The site on Immunity protein 50 from Pseudomonas poses a problem of mixed chemistry. Several lysines and a set of small polar side chains lie among a few hydrophobic ones, so a binder has to cover the nonpolar patches while compensating the charged and polar groups for the water they lose. All structures and changes in binding described here are computed, not measured in the lab.

Target sequence: MWTSAISNKKQWTSIFGETYSPSSMRTSYVMLDGNSICIKLSSKIEQAVPKKWLTKNYNEYAFQLYIVDIENFNVENFNFSGTTTLTIEGKSSDYKITIKFENNCVVTCQAKNISIANITAYNNDGAV

Starting minibinder, 63 residues: NPHHLQLNDDPDFEVYYDTKTKKFFLDLGDPGEPDYVYWTEQDAKEFAISYGLLSRFYELISQ

In silico complex, binder last:
Amino acid sequence: MWTSAISNKKQWTSIFGETYSPSSMRTSYVMLDGNSICIKLSSKIEQAVPKKWLTKNYNEYAFQLYIVDIENFNVENFNFSGTTTLTIEGKSSDYKITIKFENNCVVTCQAKNISIANITAYNNDGAV
Amino acid sequence: NPHHLQLNDDPDFEVYYDTKTKKFFLDLGDPGEPDYVYWTEQDAKEFAISYGLLSRFYELISQ
């Protein structure tokens, strides 16, 4: 479960609990920033969430995933979009990360830190 | 509540600092039905780092 590698995970676990990871995600964009990247990801709301979100009938959430201090960044079939899956192995300061996008795009890298920011929920009529 | 000072400005993810108890908390409830998840100062600091709110964070704990 890749979410267990999040260094600032309290904001994630406060919303979703200790054992949740999204079953499916989509990438909106990837931003390159020196030796780090930021991926904007979204997923459907698929389990119990805070009452504040339920009373507003939100059906989707988004967040930014930061992968920090990257080494050995490799891309096959460049296409940073669409359905996205993430595998993280190893421990802090020595993560091995695989990101799969659509059209057989595969990103592999090593990184020191994983963090998240800007968790937001909303209603996406197309997601219903 | 005048002793609950807001750290961030997202109405759907409201993090507060209570100046009387000196504790941070996330309010997941509806109006009139508060539902607080208490965070440690370190939890709140890590959140503030992620959201670019460190100046506000230090302003709050200096109360």

Every substitution is in the binder. Each design is made from and compared with the reference, the best sequence so far, which at first is the starting one.

## Design 1: position 13

The substitution is phenylalanine 13 to asparagine, in a loop where the ring rests against target Gln11 and Ile15. It is predicted to be beneficial and becomes the reference.

Asn13 hydrogen-bonds to target Gln11 and to the backbone of target Ile119, against which it also packs. Binder Asp12 loses its bonds to target Trp53, Lys56 and Tyr58, while binder Asp30 picks up a salt bridge to that lysine. A short amide probably satisfies polar groups that the ring cannot.

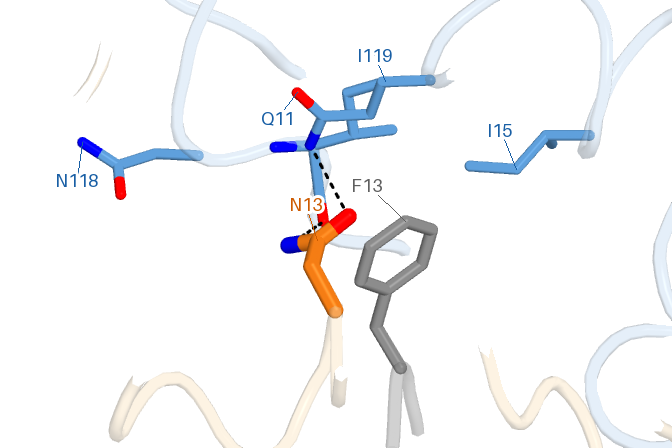
Phenylalanine 13 to asparagine, with the old side chain gray, the new one orange, and target Gln11, Ile15, Asn118 and Ile119 blue. Here and below, any dashes link polar atoms that lie close in one sampled model; the text goes by what most predictions agree on, which may be fewer bonds.

## Design 2: positions 28, 35 and 47

This design combines leucine 28 to valine, aspartate 35 to tyrosine and phenylalanine 47 to leucine. In the binder's loops, Leu28 lies against target Pro50 and Asp35 grazes target Lys51, while Phe47 in the helix meets target Gln11.

The result is a large predicted loss, with no reliable placement of the binder. Shrinking two packing residues may be responsible, but the three effects cannot be separated.

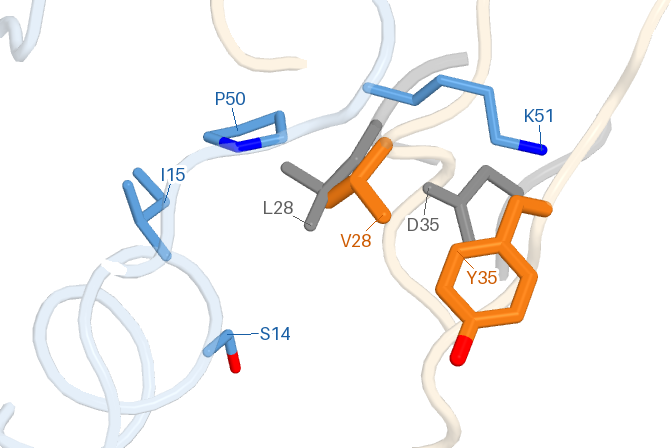
Leucine 28 to valine and aspartate 35 to tyrosine, overlaid on the reference pose near target Ile15, Pro50 and Lys51.

## Design 3: positions 43, 46 and 47

The helix takes aspartate 43 to proline, glutamate 46 to lysine and phenylalanine 47 to leucine. Asp43 contacts target Lys10, Glu46 brushes target Ser7 and Asn8, and Phe47 leans on target Gln11.

The design scores far below the reference, and its bound position is uncertain. Proline could disrupt the helix, although the charge reversal and the missing ring are also candidates.

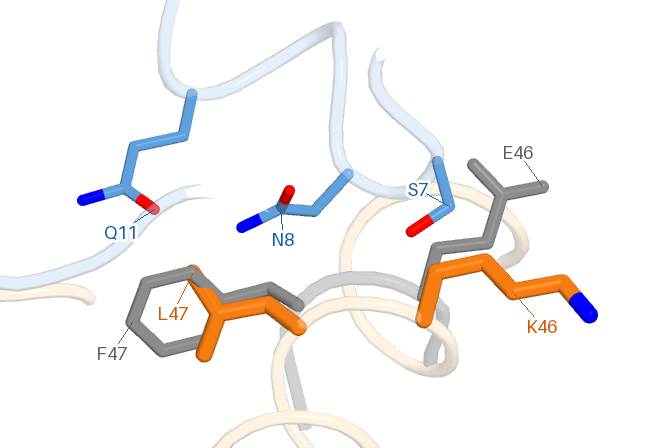
Glutamate 46 to lysine and phenylalanine 47 to leucine, laid onto the reference pose beside target Ser7, Asn8 and Gln11.

## Design 4: position 12

Aspartate 12 to lysine reverses the charge of a loop residue that only skims target Ile119 and Thr120 in the reference. The predicted effect is strongly negative, and no dependable complex emerges. Such light contacts do not explain the loss, but repulsion from the target's lysines might.

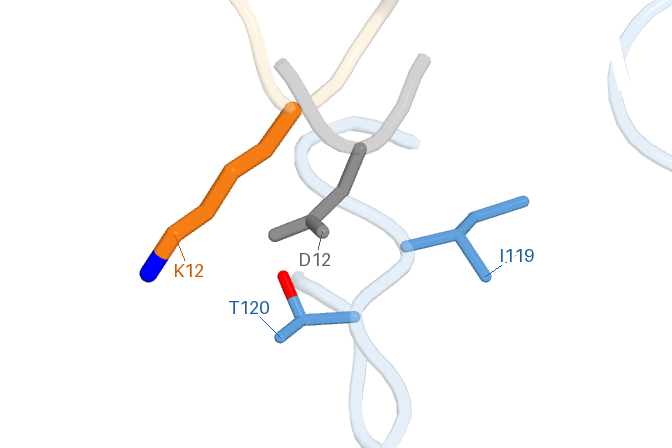
Aspartate 12 to lysine, superimposed on the reference pose near target Ile119 and Thr120.

## Design 5: positions 13, 37 and 43

Asparagine 13 to valine comes with valine 37 to isoleucine and aspartate 43 to glutamate. Asn13 bonds to target Gln11 and Ile119, the strand residue Val37 touches target Ser14, and Asp43 sits against target Lys10. The combination is predicted to be deleterious.

Ile37 and Glu43 keep their predecessors' contacts, whereas Val13 trades both hydrogen bonds for packing against target Ile15. That exchange is the likeliest cost, though it is not tested alone.

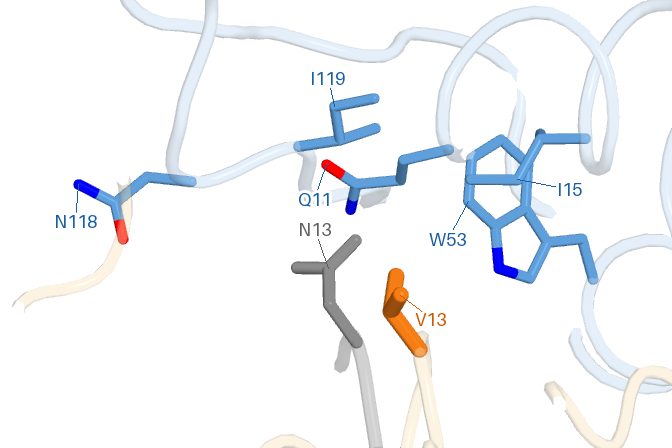
Asparagine 13 to valine, with target Gln11, Ile15, Trp53 and Ile119.

## Design 6: positions 13, 28 and 37

The substitutions are asparagine 13 to glutamine, leucine 28 to histidine and valine 37 to glutamine. Asn13 bonds to target Gln11 and Ile119, while Leu28 and Val37 cover target Pro50 and Ser14, respectively.

A large predicted loss follows, without a trustworthy binding geometry. The longer amide may fit poorly, or the two packing positions may resist polar side chains.

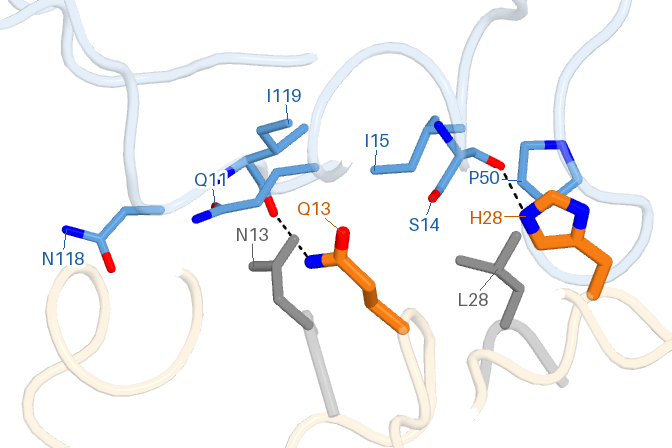
Leucine 28 to histidine and asparagine 13 to glutamine, with target Gln11, Ile15, Pro50 and Ile119.

## Design 7: position 10

Aspartate 10 to glutamate lengthens a loop side chain that makes faint contact with target Asn118. The design scores above the reference and replaces it.

Glu10 packs against target Asn118 and hydrogen-bonds to its backbone, and binder Asp30 adds a salt bridge to target Lys52. The extra methylene plausibly supplies reach while preserving the charge.

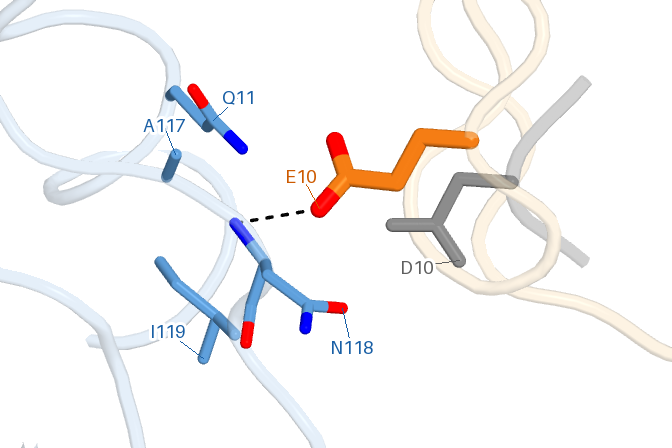
Aspartate 10 to glutamate, with target Gln11, Ala117, Asn118 and Ile119.

## Design 8: position 14

Glutamate 14 to proline alters a loop residue with no persistent target contact in this reference. The predicted effect is negative.

Pro14 has no steady partner either. Some polar contacts appear elsewhere, but binder Asn13 loses its bond to target Gln11, and binder Tyr51 its bond to the backbone of target Asn118. In this background, proline may act indirectly by reshaping the loop.

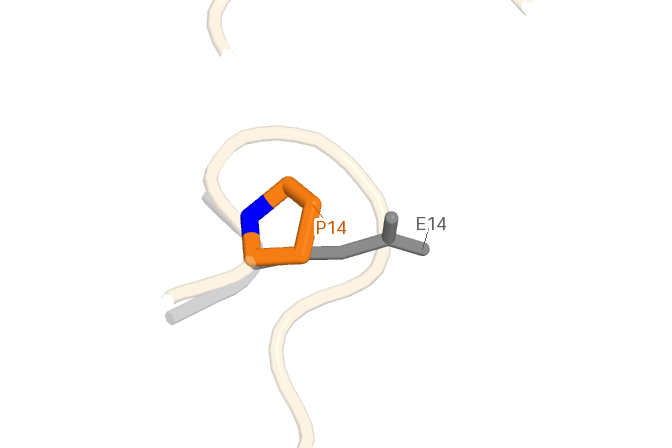
Glutamate 14 to proline, with no target residue near enough to draw.

## Design 9: positions 30, 43 and 51

Aspartate 30 to glycine joins aspartate 43 to isoleucine and tyrosine 51 to isoleucine. The loop residue Asp30 pairs with target Lys52 and Lys56, and Asp43 touches target Lys10. From the helix, Tyr51 contacts target Ala117 and hydrogen-bonds to target Gln11 and Asn118.

The set is predicted to be strongly deleterious, leaving the binder without a well-defined placement. Removing salt bridges and hydrogen bonds together is a plausible cause.

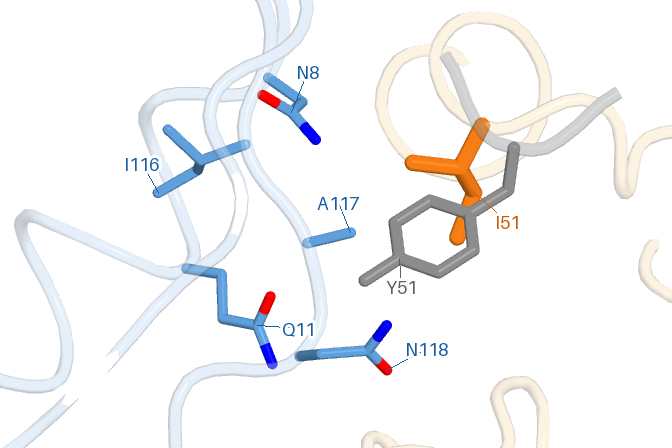
Tyrosine 51 to isoleucine, with target Asn8, Gln11, Ala117 and Asn118.

## Design 10: position 50

Serine 50 to glycine removes a helix side chain that rests on target Asn8. This design falls far below the reference in the prediction.

Gly50 makes no lasting contact, and binder Asn13, Leu28 and Asp30 each lose an interaction, with target Gln11, Ile15 and Lys52 respectively. With its present neighbours, the serine may help seat the helix and thereby the wider interface.

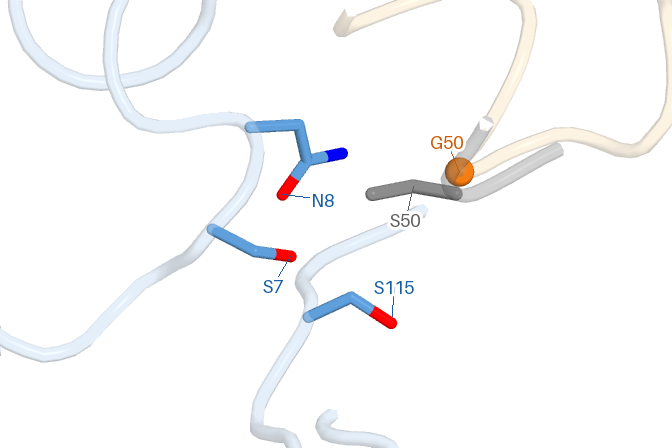
Serine 50 to glycine, with target Ser7, Asn8 and Ser115.

## Design 11: positions 13, 46 and 51

This design carries asparagine 13 to threonine, glutamate 46 to leucine and tyrosine 51 to phenylalanine. Asn13 and Tyr51 each bond to target Gln11 and to the target backbone, at Ile119 and Asn118 respectively. Glu46 just reaches target Ser7 and Asn8. The predicted loss is large.

Thr13 retains only the bond to target Gln11, Phe51 only the packing against target Ala117, and Leu46 stays peripheral. Losing both bonds to the target backbone probably matters, though neither loss is isolated.

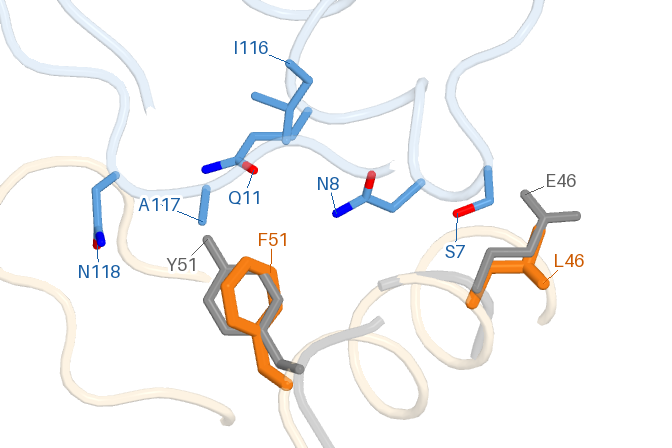
Tyrosine 51 to phenylalanine and glutamate 46 to leucine, with target Ser7, Asn8, Gln11, Ala117 and Asn118.

## Design 12: position 13

Asparagine 13 to methionine replaces the amide that bonds to target Gln11 and Ile119. The design scores far below the reference.

Met13 lies against target Gln11, Ile15 and Ile119 but hydrogen-bonds to none of them. Binder Asp12 regains its original bonds, while binder Leu28 and Asp30 lose contacts. This single substitution suggests that hydrogen bonding is worth more here than nonpolar coverage.

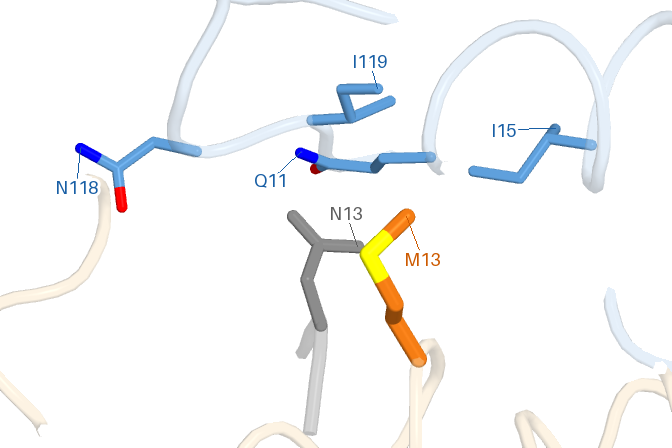
Asparagine 13 to methionine, with target Gln11, Ile15, Asn118 and Ile119.

## Design 13: position 39

Tryptophan 39 to phenylalanine changes a loop residue that spans target Lys10 and Gln11 and hydrogen-bonds to target Ser14. The predicted effect is strongly negative.

Phe39 preserves the packing but lacks the indole NH, and the bond to target Ser14 disappears. Contacts also rearrange at binder positions 12, 13, 28 and 30. Tryptophan's size and hydrogen bond together may set the binder's orientation.

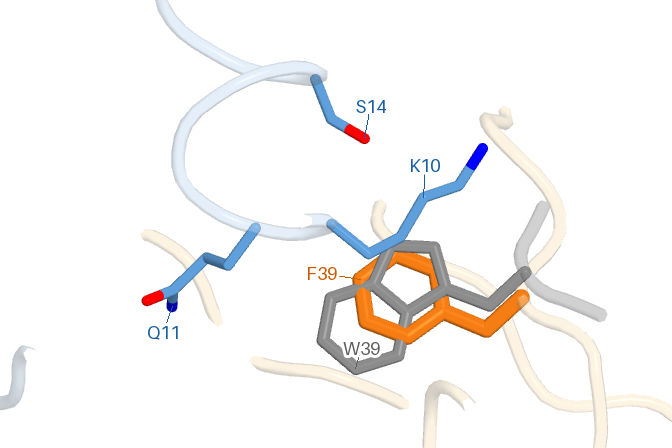
Tryptophan 39 to phenylalanine, with target Lys10, Gln11 and Ser14.

## Design 14: position 28

Leucine 28 to valine, now alone, shortens a side chain that contacts target Ile15 and Pro50. It is predicted to be highly deleterious, and the complex cannot be modelled with confidence. Valine probably falls short of this hydrophobic patch, which could also account for the loss in design 2.

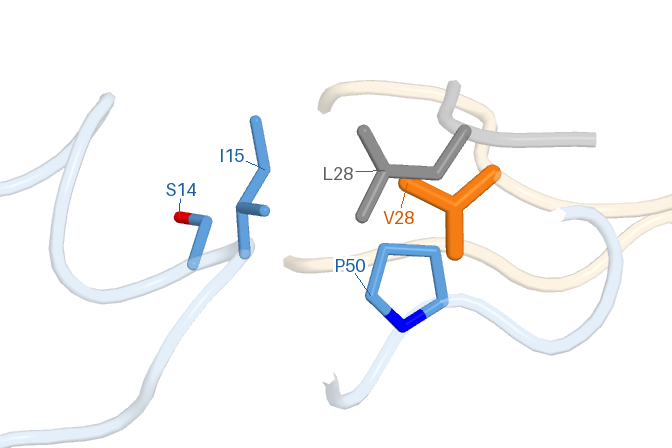
Leucine 28 to valine, overlaid on the reference pose beside target Ser14, Ile15 and Pro50.

## Design 15: positions 30, 50 and 51

Aspartate 30 to glutamate accompanies serine 50 to glycine and tyrosine 51 to asparagine. Asp30 pairs with target Lys52 and Lys56, Ser50 touches target Asn8, and Tyr51 engages target Gln11, Ala117 and Asn118. The result is a predicted gain, and all three enter the reference.

Glu30 lies along target Lys51 and Lys52, and Gly50 makes only glancing contacts. Asn51 lets go of target Gln11 but keeps the packing with target Ala117 and the bond to the backbone of target Asn118. Binder Asp12 recovers its bonds to target Trp53, Lys56 and Tyr58. Since Gly50 alone is a large predicted loss, its companions apparently offset or remove that cost, but no single substitution can take the credit.

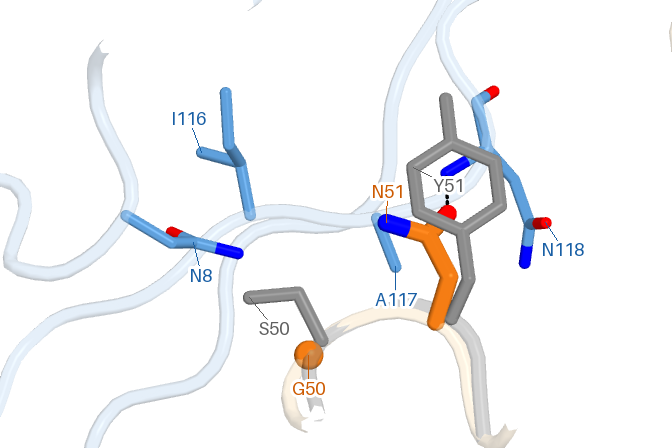
Tyrosine 51 to asparagine and serine 50 to glycine, with the old binder laid onto the new pose near target Asn8, Ile116, Ala117 and Asn118.

## Design 16: position 14

Glutamate 14 to proline is applied to the new reference, in which Glu14 forms a salt bridge with target Lys52. It is predicted to be neutral and is not carried forward.

Pro14 hardly reaches that lysine, and the backbone hydrogen bond of binder Asp12 moves from target Trp53 to target Lys52. The contacts do not explain why losing the salt bridge is tolerated, but the contrast with design 8 suggests that proline's effect depends on the background.

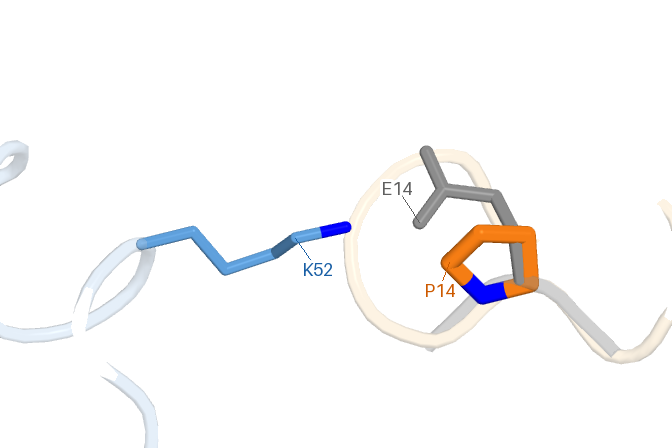
Glutamate 14 to proline, with target Lys52.

## The best design and the target's preferences

Design 15 is the best overall and is predicted to bind far better than the start. It carries Asn13 from design 1 and Glu10 from design 7, along with its own Glu30, Gly50 and Asn51.

Final sequence: NPHHLQLNDEPDNEVYYDTKTKKFFLDLGEPGEPDYVYWTEQDAKEFAIGNGLLSRFYELISQ

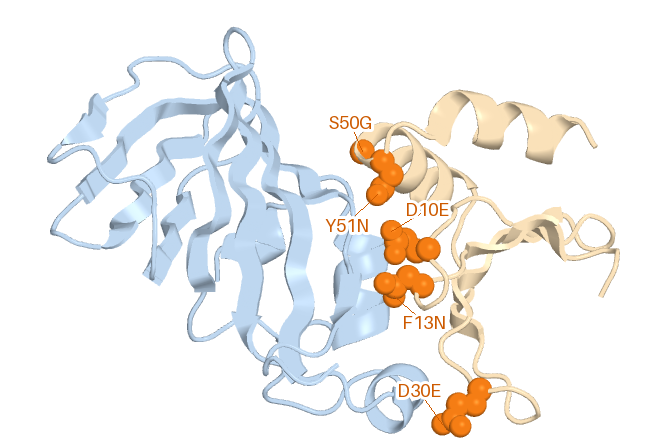
The whole final complex, with the target pale blue, the binder pale orange and the side chains that differ from the start as orange spheres.

The predictions favor hydrogen bonds to the target backbone at Asn118 and Ile119, supplied in the confidently modelled final interface by binder Asn51 and Asn13. Glutamate is preferred to aspartate at binder position 10, although its contact is not among those of the final interface. For packing, they favor binder Leu28 against target Pro50, and binder Trp39 across target Lys10 and Gln11 with a bond to target Ser14. Binder Val37, Asp43 and Phe47 extend that surface, but none is tested alone.

Facing target Lys51, Lys52 and Lys56, the favored surface is acidic, made up of binder Asp12, Glu14, Glu30 and Glu33 and supported by backbone hydrogen bonds from binder Asp27 and Gly29. The predictions argue against lysine at binder position 12, nonpolar side chains at 13, valine at 28 and phenylalanine at 39. Glycine at 50 and proline at 14 are each tolerated in one background and costly in another, so both need to be judged together with the rest of the sequence.